# Designing a minibinder for an Aquidulcibacter RelE/ParE toxin

The target is a type II toxin-antitoxin system RelE/ParE family toxin from Aquidulcibacter.

Target sequence: MKLSWTHQAFGDREAILDHIARDNAIAAVETDDLIVAAVENLLVFPMMGRLGRVAGTRELVVAKSDYIVAYRLADQHQEVVILCVIHGAQQWPEMME

Starting minibinder: DRRAIDALIERINAFFAANDINFPDHPELQALMQELVRIRANGGRGATPETLRAMPERFRRFLEEFEREQ

The predicted pose of the binder on its target:
């Protein structure tokens, strides 16, 4: 099982770290650790995320945080590709879908 | 052992492939999955034979409860 992060996904992590660190550097690191740990679970359970709003993607809620990881499976489900990390507050009703 | 762990992981993955669930609503499944991740990371070590034998039953109980809620 392979794990890949897109350039967008790395950028999202950096932006999240920078945003939280303005007020609390420890919380920023803890949140990034939660994101990484959640993504690593996908190597064992690649299907644990819900079907995503974009066809062909899945979405994993990062427990104990407000973040969601969007990902896709490739290579006959032998590769997990992390597409982006989004804040859950971008949920209904502020999103059209 | 490792084969039993891998077989149970495969069953759980088949369940996720067949069901679109809200994972946070199922803490007993979350706990089982976290334990499986830990044991697999240790090459199958770190679990007693009793614990390993009990894991398929924990999943079966989850499935029964899940079916009842449908």
């Amino acid at each position: 099982m392979k794990l890949s992060w897109t350039h967008q996904a790395f950028g999202d992590r950096e932006a999240i770290l920078d945003h939280i660190a303005r007020d609390n550097a420890i919380a920023a690191v803890e949140t990034d650790d939660l994101i990484v740990a959640a993504v690593e679970n996908l190597l064992v359970f690649p299907m644990m995320g819900r079907l995503g709003r974009v066809a062909g993607t899945r979405e994993l809620v990062v427990a104990k945080s407000d973040y969601i990881v969007a990902y896709r499976l490739a290579d006959q489900h032998q590769e997990v590709v992390i597409l982006c990390v989004i804040h859950g507050a971008q949920q209904w009703p502020e999103m059209m879908e | 052992d490792r084969r039993a762990i891998d077989a149970l992981i495969e069953r759980i993955n088949a369940f996720f492939a067949a069901n679109d669930i809200n994972f946070p609503d199922h803490p007993e499944l979350q706990a089982l999955m976290q334990e499986l991740v830990r044991i697999r990371a240790n090459g199958g070590r770190g679990a007693t034979p009793e614990t390993l034998r009990a894991m398929p039953e924990r999943f079966r109980r989850f499935l029964e409860e899940f079916e009842r809620e449908q």

Every structure and binding outcome here is a computational prediction, and none comes from an experiment.

## A binder loop and the contacts around target Phe45

In the first trial, variant G43R is predicted to behave as a binder equivalent to the starting design. Binder position 43 lies in a loop, and neither glycine nor arginine makes lasting contact with the target, so the added charge has no evident partner. The starting design remains the template, meaning the best design so far and the one each trial builds on.

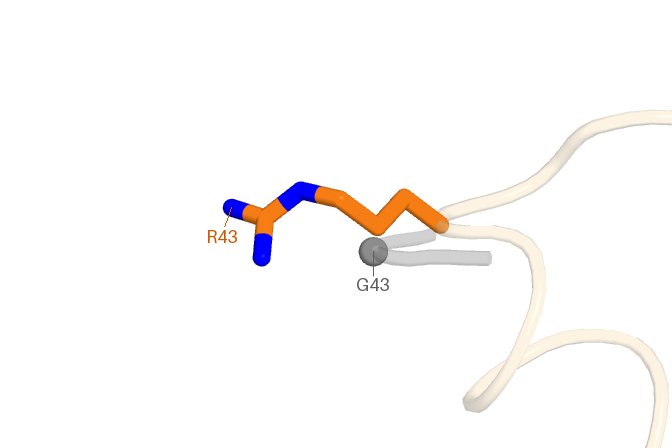
G43R, with no target residue near enough to draw; in the close-ups, old side chains are gray, new ones orange and target residues blue. The close-ups each come from a single predicted structure, whose polar contacts are dashed; some don't hold up in repeat predictions, and the text doesn't count them.

The variant combining D20N and V37L shows better predicted binding. In the binder's second helix, Leu37 keeps valine's contacts with target Val44 and Phe45 and also reaches Asn41, although neighboring binder Leu36 loses touch with Phe45. In a binder loop, Asn20 retains aspartate's hydrogen bond to the backbone of target Leu51 and still rests against that residue, but gives up contact with Arg50. Leucine's longer reach may help, as may the neutral amide, and this trial cannot separate them. Both swaps enter the template.

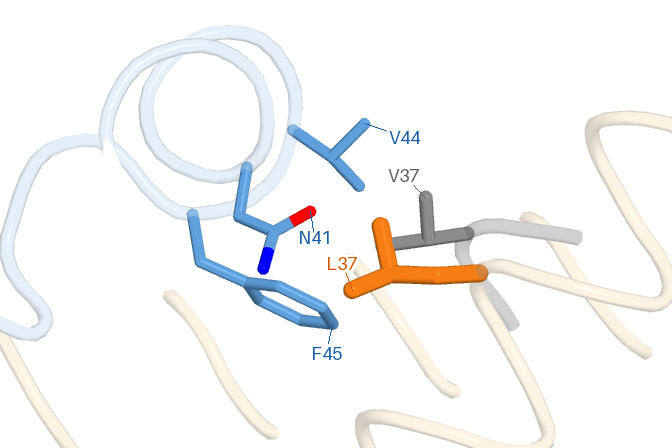
V37L beside target Asn41, Val44 and Phe45.

## The first helix and the loop that follows it

The way I read the prediction, N13I with F16Y is a large loss for binding. The variant has no reliable docked position, so its contacts cannot be read. In the template's first helix, Asn13 hydrogen-bonds to the backbone of target Val44 and touches Phe45, while Phe16 lies against target Met47 and Met48. Isoleucine's side chain cannot make that hydrogen bond, and tyrosine brings a polar hydroxyl to a greasy patch. Either could be costly, and neither is kept.

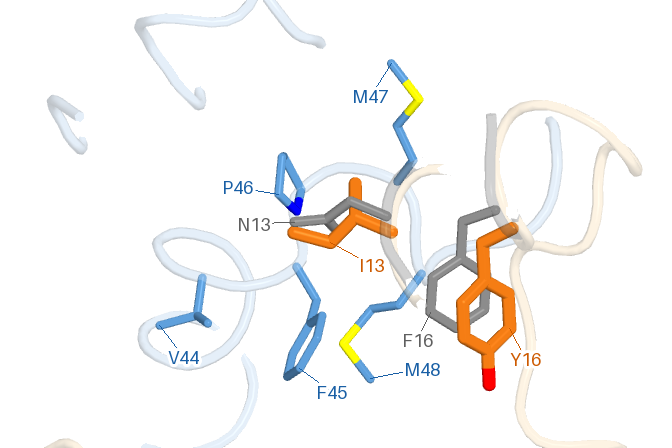
N13I and F16Y laid onto the template's pose, with target Val44, Phe45, Pro46, Met47 and Met48.

Next comes A17D, and the computed verdict is that it destabilizes binding. Binder Ala17, in the first helix, sits against target Met47, whereas aspartate only grazes Met47 and His77. The binder shifts, its Phe16 loses target Met48, and its Asn20 lets go of target Leu51, hydrogen bond included. A charged group is probably a poor substitute for a small methyl beside methionine. Alanine stays.

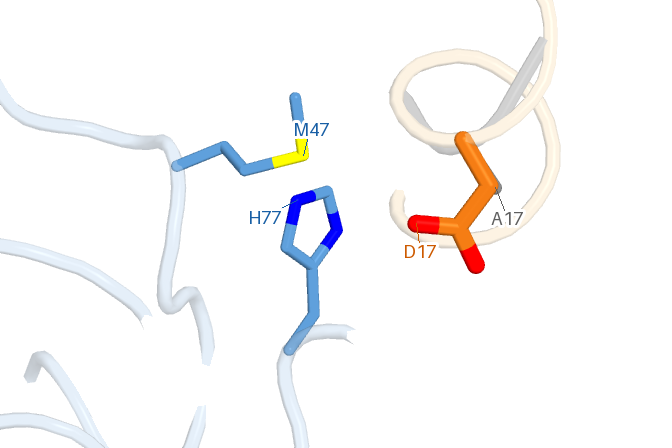
A17D with target Met47 and His77, the old binder laid onto the new pose.

Binding-wise, the N22F variant is predicted to be about unchanged. Binder Asn22, in the loop, hydrogen-bonds to target Arg50, while phenylalanine leans against Arg50 and Val61. Trading a polar bond for nonpolar contact appears to come out even, and the template keeps asparagine.

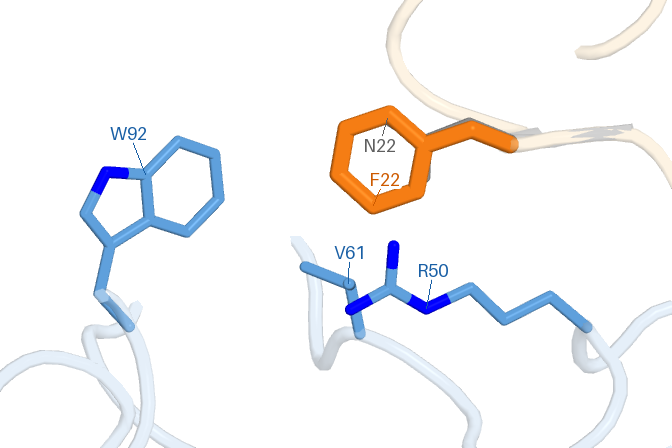
N22F near target Arg50, Val61 and Trp92.

In the variant carrying N13I and N22P, the modelled bond with the target is far weaker than in the template. No dependable binding arrangement emerges. Isoleucine again removes the side chain that bonds to target Val44, while proline cannot reproduce the bond to target Arg50 and constrains the binder's loop. N13I is common to this trial and the earlier pairing with F16Y, which makes it a suspect, but it is never tried alone. Both swaps are dropped.

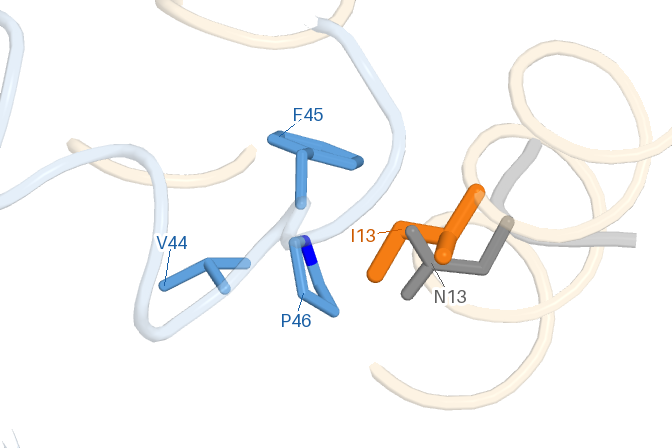
N13I laid onto the template's pose, with target Val44, Phe45 and Pro46.

The variant with I9V and A17Y is predicted to behave as a compromised binder. In the first helix, Val9 preserves isoleucine's contacts with target Val44 and Phe45, and Tyr17 touches target Met47 and His77. The binder shifts, gaining a hydrogen bond from its Asn20 to target Arg58 and contact between its Leu36 and target Phe45. However, Asn20 loses its bond to the target's Leu51 backbone, and binder Phe16 and Pro24 part from target Met48 and Val61, respectively.

The resemblance to A17D suggests that position 17 has little room, though the shorter Val9 may contribute. The template stays as it is.

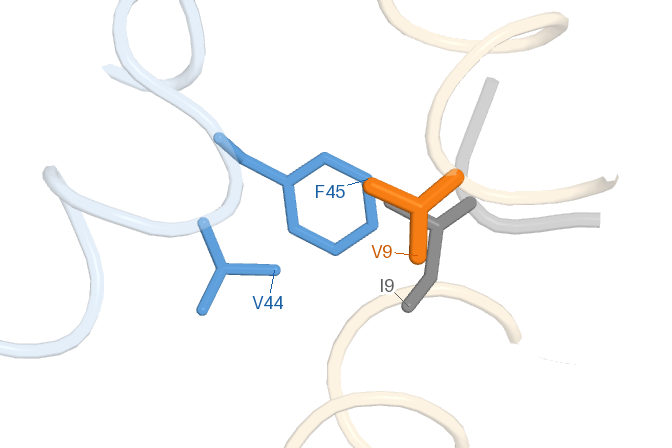
I9V beside target Val44 and Phe45.

The F16W variant shows far poorer predicted binding. Tryptophan keeps contact with target Met47 but not Met48. Binder Ala17 also loses Met47, and binder Asn20 loses both its hydrogen bond and its close fit to target Leu51. A new contact between binder Pro24 and target Arg50 does not compensate. The larger ring seems to disturb how its neighbors sit, so Phe16 is retained.

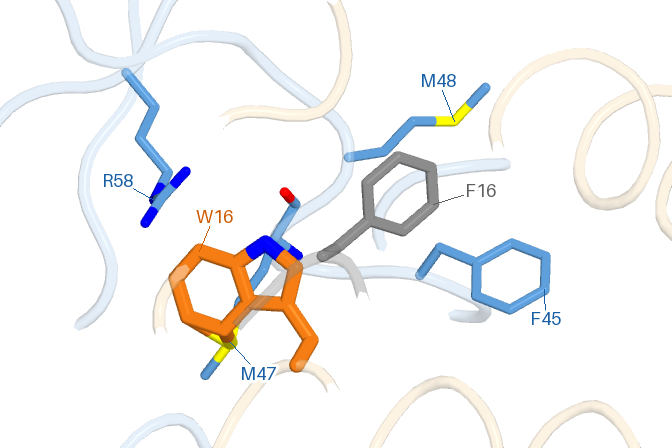
F16W among target Phe45, Met47, Met48 and Arg58.

## Around target Val44, Val61 and the methionine pair

As I see it, R40V is a predicted loss for binding. Binder Arg40, in the second helix, reaches target Val44, while valine makes no steady contact. Binder Leu36 regains target Phe45, but that is not enough. Valine's short reach may matter, as may its weaker preference for helices. The swap is discarded.

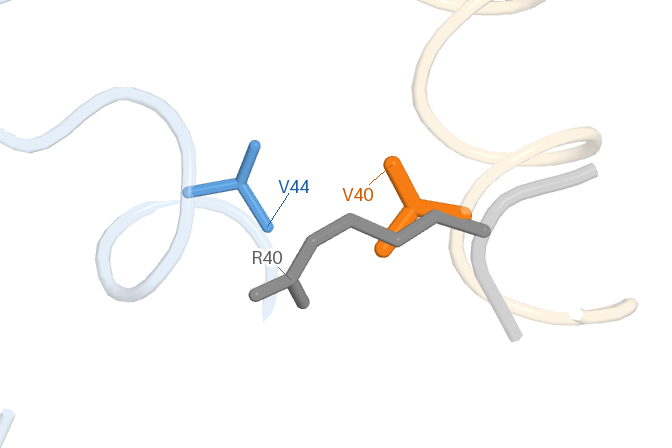
R40V near target Val44.

For P24L, the prediction is a more stable complex. Proline in this binder loop touches target Val61, and leucine extends the contact to Ala63, a natural match between nonpolar side chains. Farther away, binder Asn13 gains contact with target Pro46 and Met47, including a hydrogen bond to the Met47 backbone, while binder Arg40 eases away from target Val44. The benefit may come from both the added hydrophobic contact and a better seating of the first helix. Leu24 joins the template.

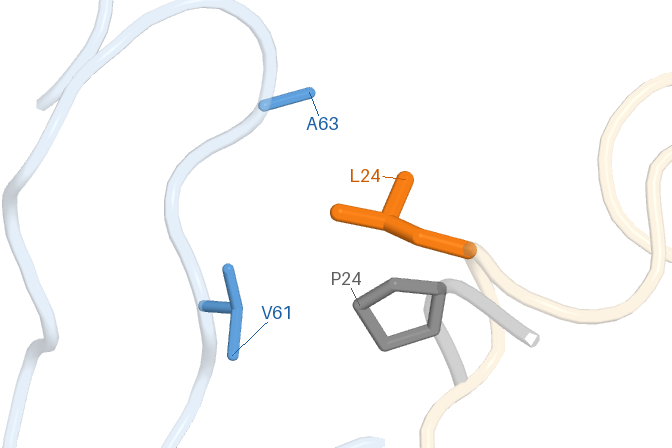
P24L beside target Val61 and Ala63.

Tried on this updated template, F16W leaves predicted binding severely impaired. This time tryptophan touches target Phe45, Met47 and Met48, and binder Arg40 returns to target Val44. Yet binder Asn13 loses its newly acquired contacts with target Pro46 and Met47, including the hydrogen bond to Met47. In both settings, the bulkier ring appears to cost a neighbor a backbone hydrogen bond. Phenylalanine stays.

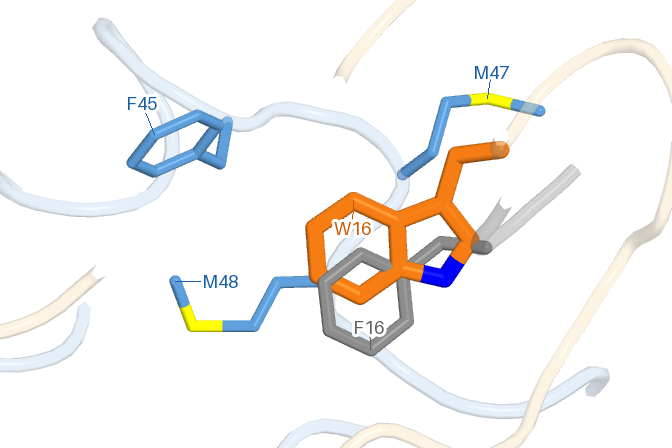
F16W with target Phe45, Met47 and Met48.

## The second and third helices and their surroundings

In the L52V variant, the bond with the target is predicted to be about as strong as in the template. Binder position 52 is in the third helix, where neither leucine nor valine steadily touches the target. The smaller side chain seems to be tolerated, but is not adopted.

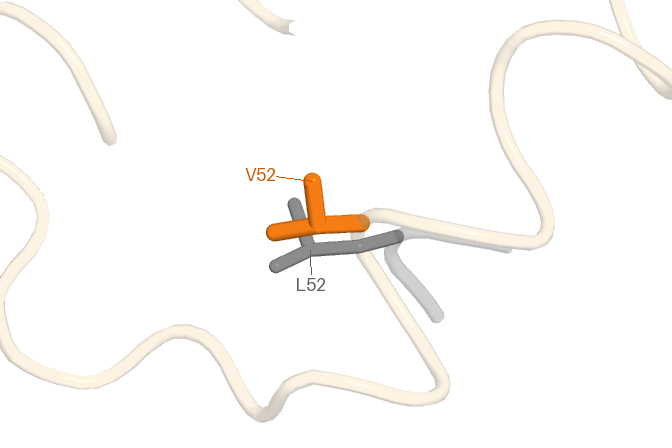
L52V, with no target residue close enough to show.

Variant Q30L behaves in the model as a binder on a par with the template. Neither glutamine nor leucine at this spot in the binder's second helix engages the target consistently, so the extra hydrophobicity has no apparent use in binding. Gln30 remains.

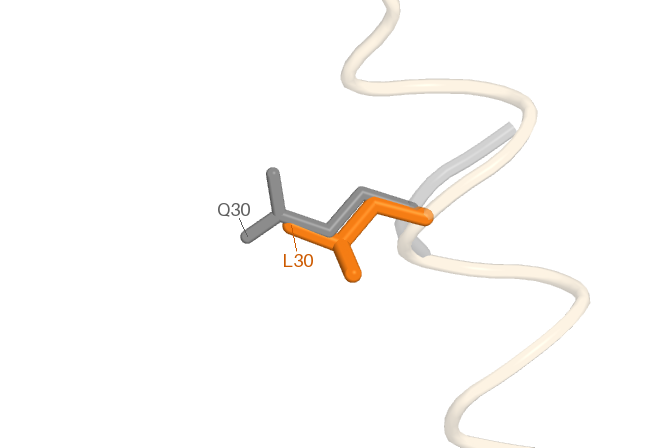
Q30L, with no target residue in drawing range.

The variant pairing M33F with L37M shows much poorer computed binding. Both positions belong to the binder's second helix. Phe33 keeps methionine's contacts with target Phe45 and Met48 and adds Asn41, while Met37 holds target Val44 and Phe45 but loses Asn41. Binder Phe16 picks up target Phe45, but binder Asn13 loses target Pro46 and Met47, along with its hydrogen bond to the latter.

Reshaping this hydrophobic cluster may unseat the first helix, though neither swap can be singled out. Both are left behind.

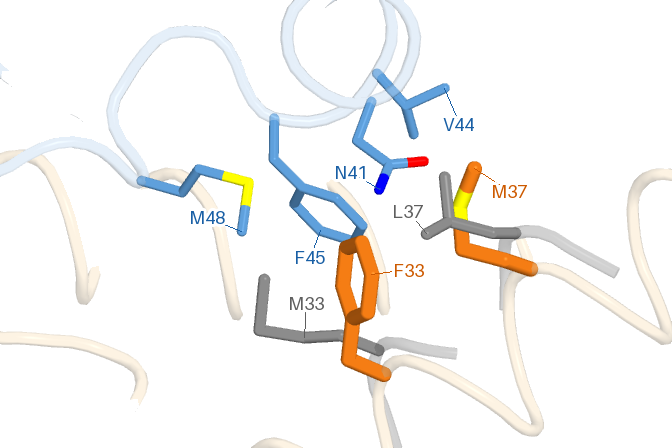
M33F and L37M around target Asn41, Val44, Phe45 and Met48.

To my eye, the prediction makes G44Y a non-event for binding. Binder position 44 is in a loop, and tyrosine finds no more lasting contact with the target than glycine does. The template keeps its glycine.

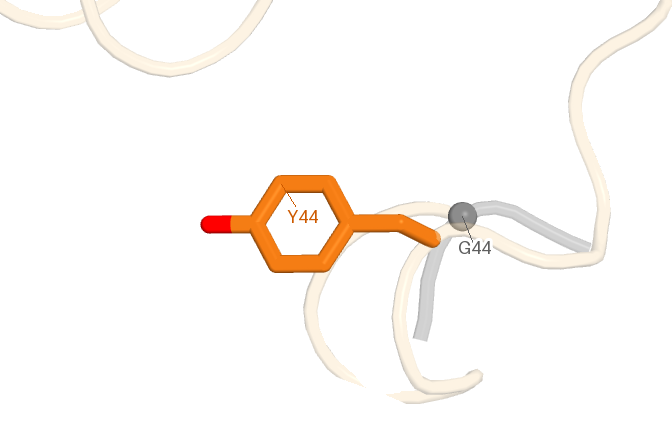
G44Y, with no target residue near enough to appear.

## The rim and center of the contact patch

A17G and R40K together earn a roughly neutral verdict for predicted binding. Binder Gly17 only brushes target Met47 and Arg58, giving up alanine's closer contact with Met47. Binder Lys40 has no steady partner, but arginine in this template was already only grazing target Val44. The result fits the idea that position 17 accepts small residues, although the swaps could offset each other. Neither is carried forward.

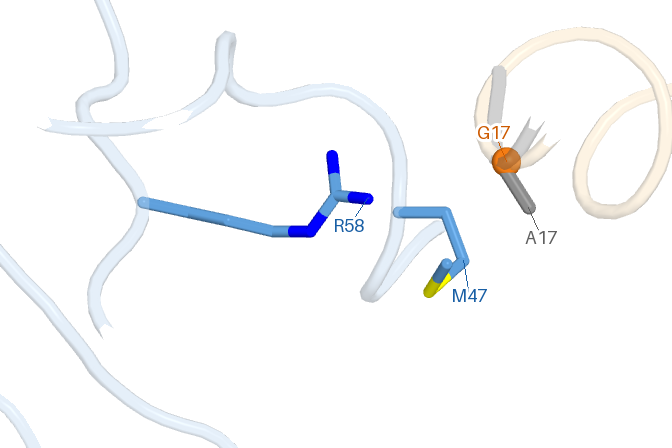
A17G near target Met47 and Arg58.

With N20A and L36Y, modelled binding is heavily impaired. The variant cannot be placed on the target with confidence. Alanine removes the amide that binder Asn20 offers to the target's Leu51 backbone, and tyrosine puts a bulky, hydroxyl-bearing ring where binder Leu36 meets target Phe45. Lost hydrogen bonding or crowding could be responsible, and the template takes neither swap.

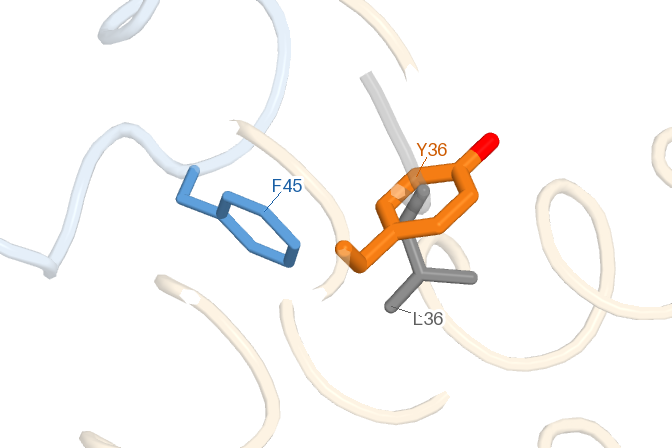
L36Y beside target Phe45.

In the variant with I9L and F23W, the predicted bond with the target is far weaker than in the template. Again, there is no trustworthy docked structure. In the template, binder Ile9 rests on target Val44 and Phe45, and binder Phe23 reaches from its loop to target Met48 and Leu60. Leucine changes the branching at one site and tryptophan enlarges the ring at the other, so either might spoil a close fit. Both are set aside.

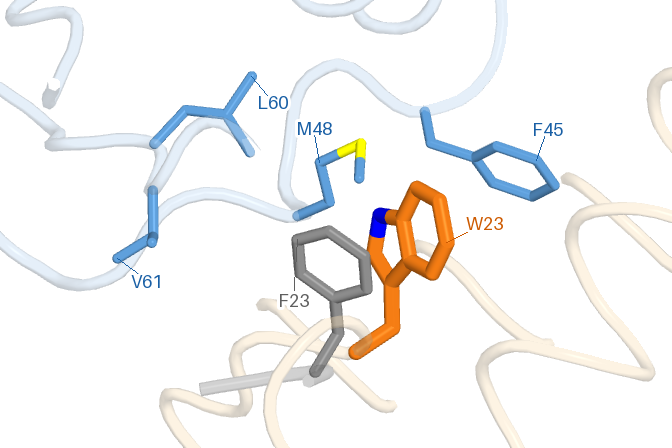
F23W laid onto the template's pose, with target Phe45, Met48, Leu60 and Val61.

## The complex as a whole

The best design overall carries D20N, P24L and V37L. It is predicted to bind far better than the starting design, with a confidently modelled interface.

Final sequence: DRRAIDALIERINAFFAANNINFLDHPELQALMQELLRIRANGGRGATPETLRAMPERFRRFLEEFEREQ

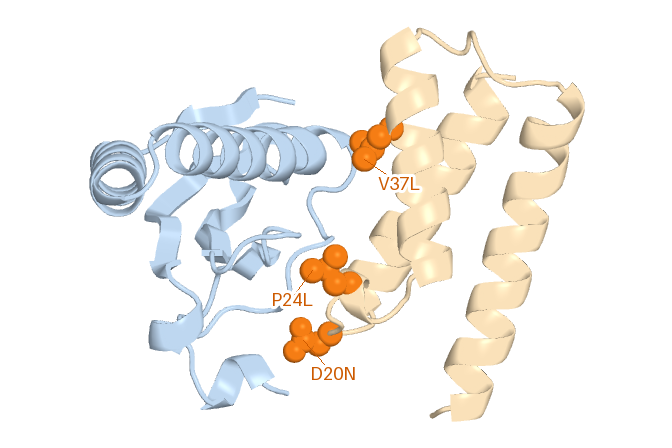
The final complex, with the target in pale blue, the binder in pale orange and the side chains that differ from the start as orange spheres.

The predictions favor a well-fitted hydrophobic surface around target Val44, Phe45, Met47 and Met48. The binder supplies it with aliphatic Ile9, Ile12, Leu36 and Leu37, flexible Met33, and the rings of Phe16 and Phe23. Binder Leu24 extends that surface to target Val61 and Ala63, and a small residue at binder position 17 suits the spot beside target Met47.

They also favor short polar side chains that reach the target's backbone: binder Asn13 for target Val44 and Met47, and binder Asn20 for target Leu51. Variants that replace either asparagine with a nonpolar residue fare very poorly, though always alongside another swap.

The clearest things to avoid are tryptophan at binder position 16, aspartate at 17 and, at least while Arg40 touches the target, valine at 40. Larger aromatics at 17, 23, 33 and 36 are suspect on the evidence of paired swaps, while the changes tried away from the interface make little difference. Above all, the predictions favor added nonpolar contact that leaves the hydrogen bonds to the target's backbone intact.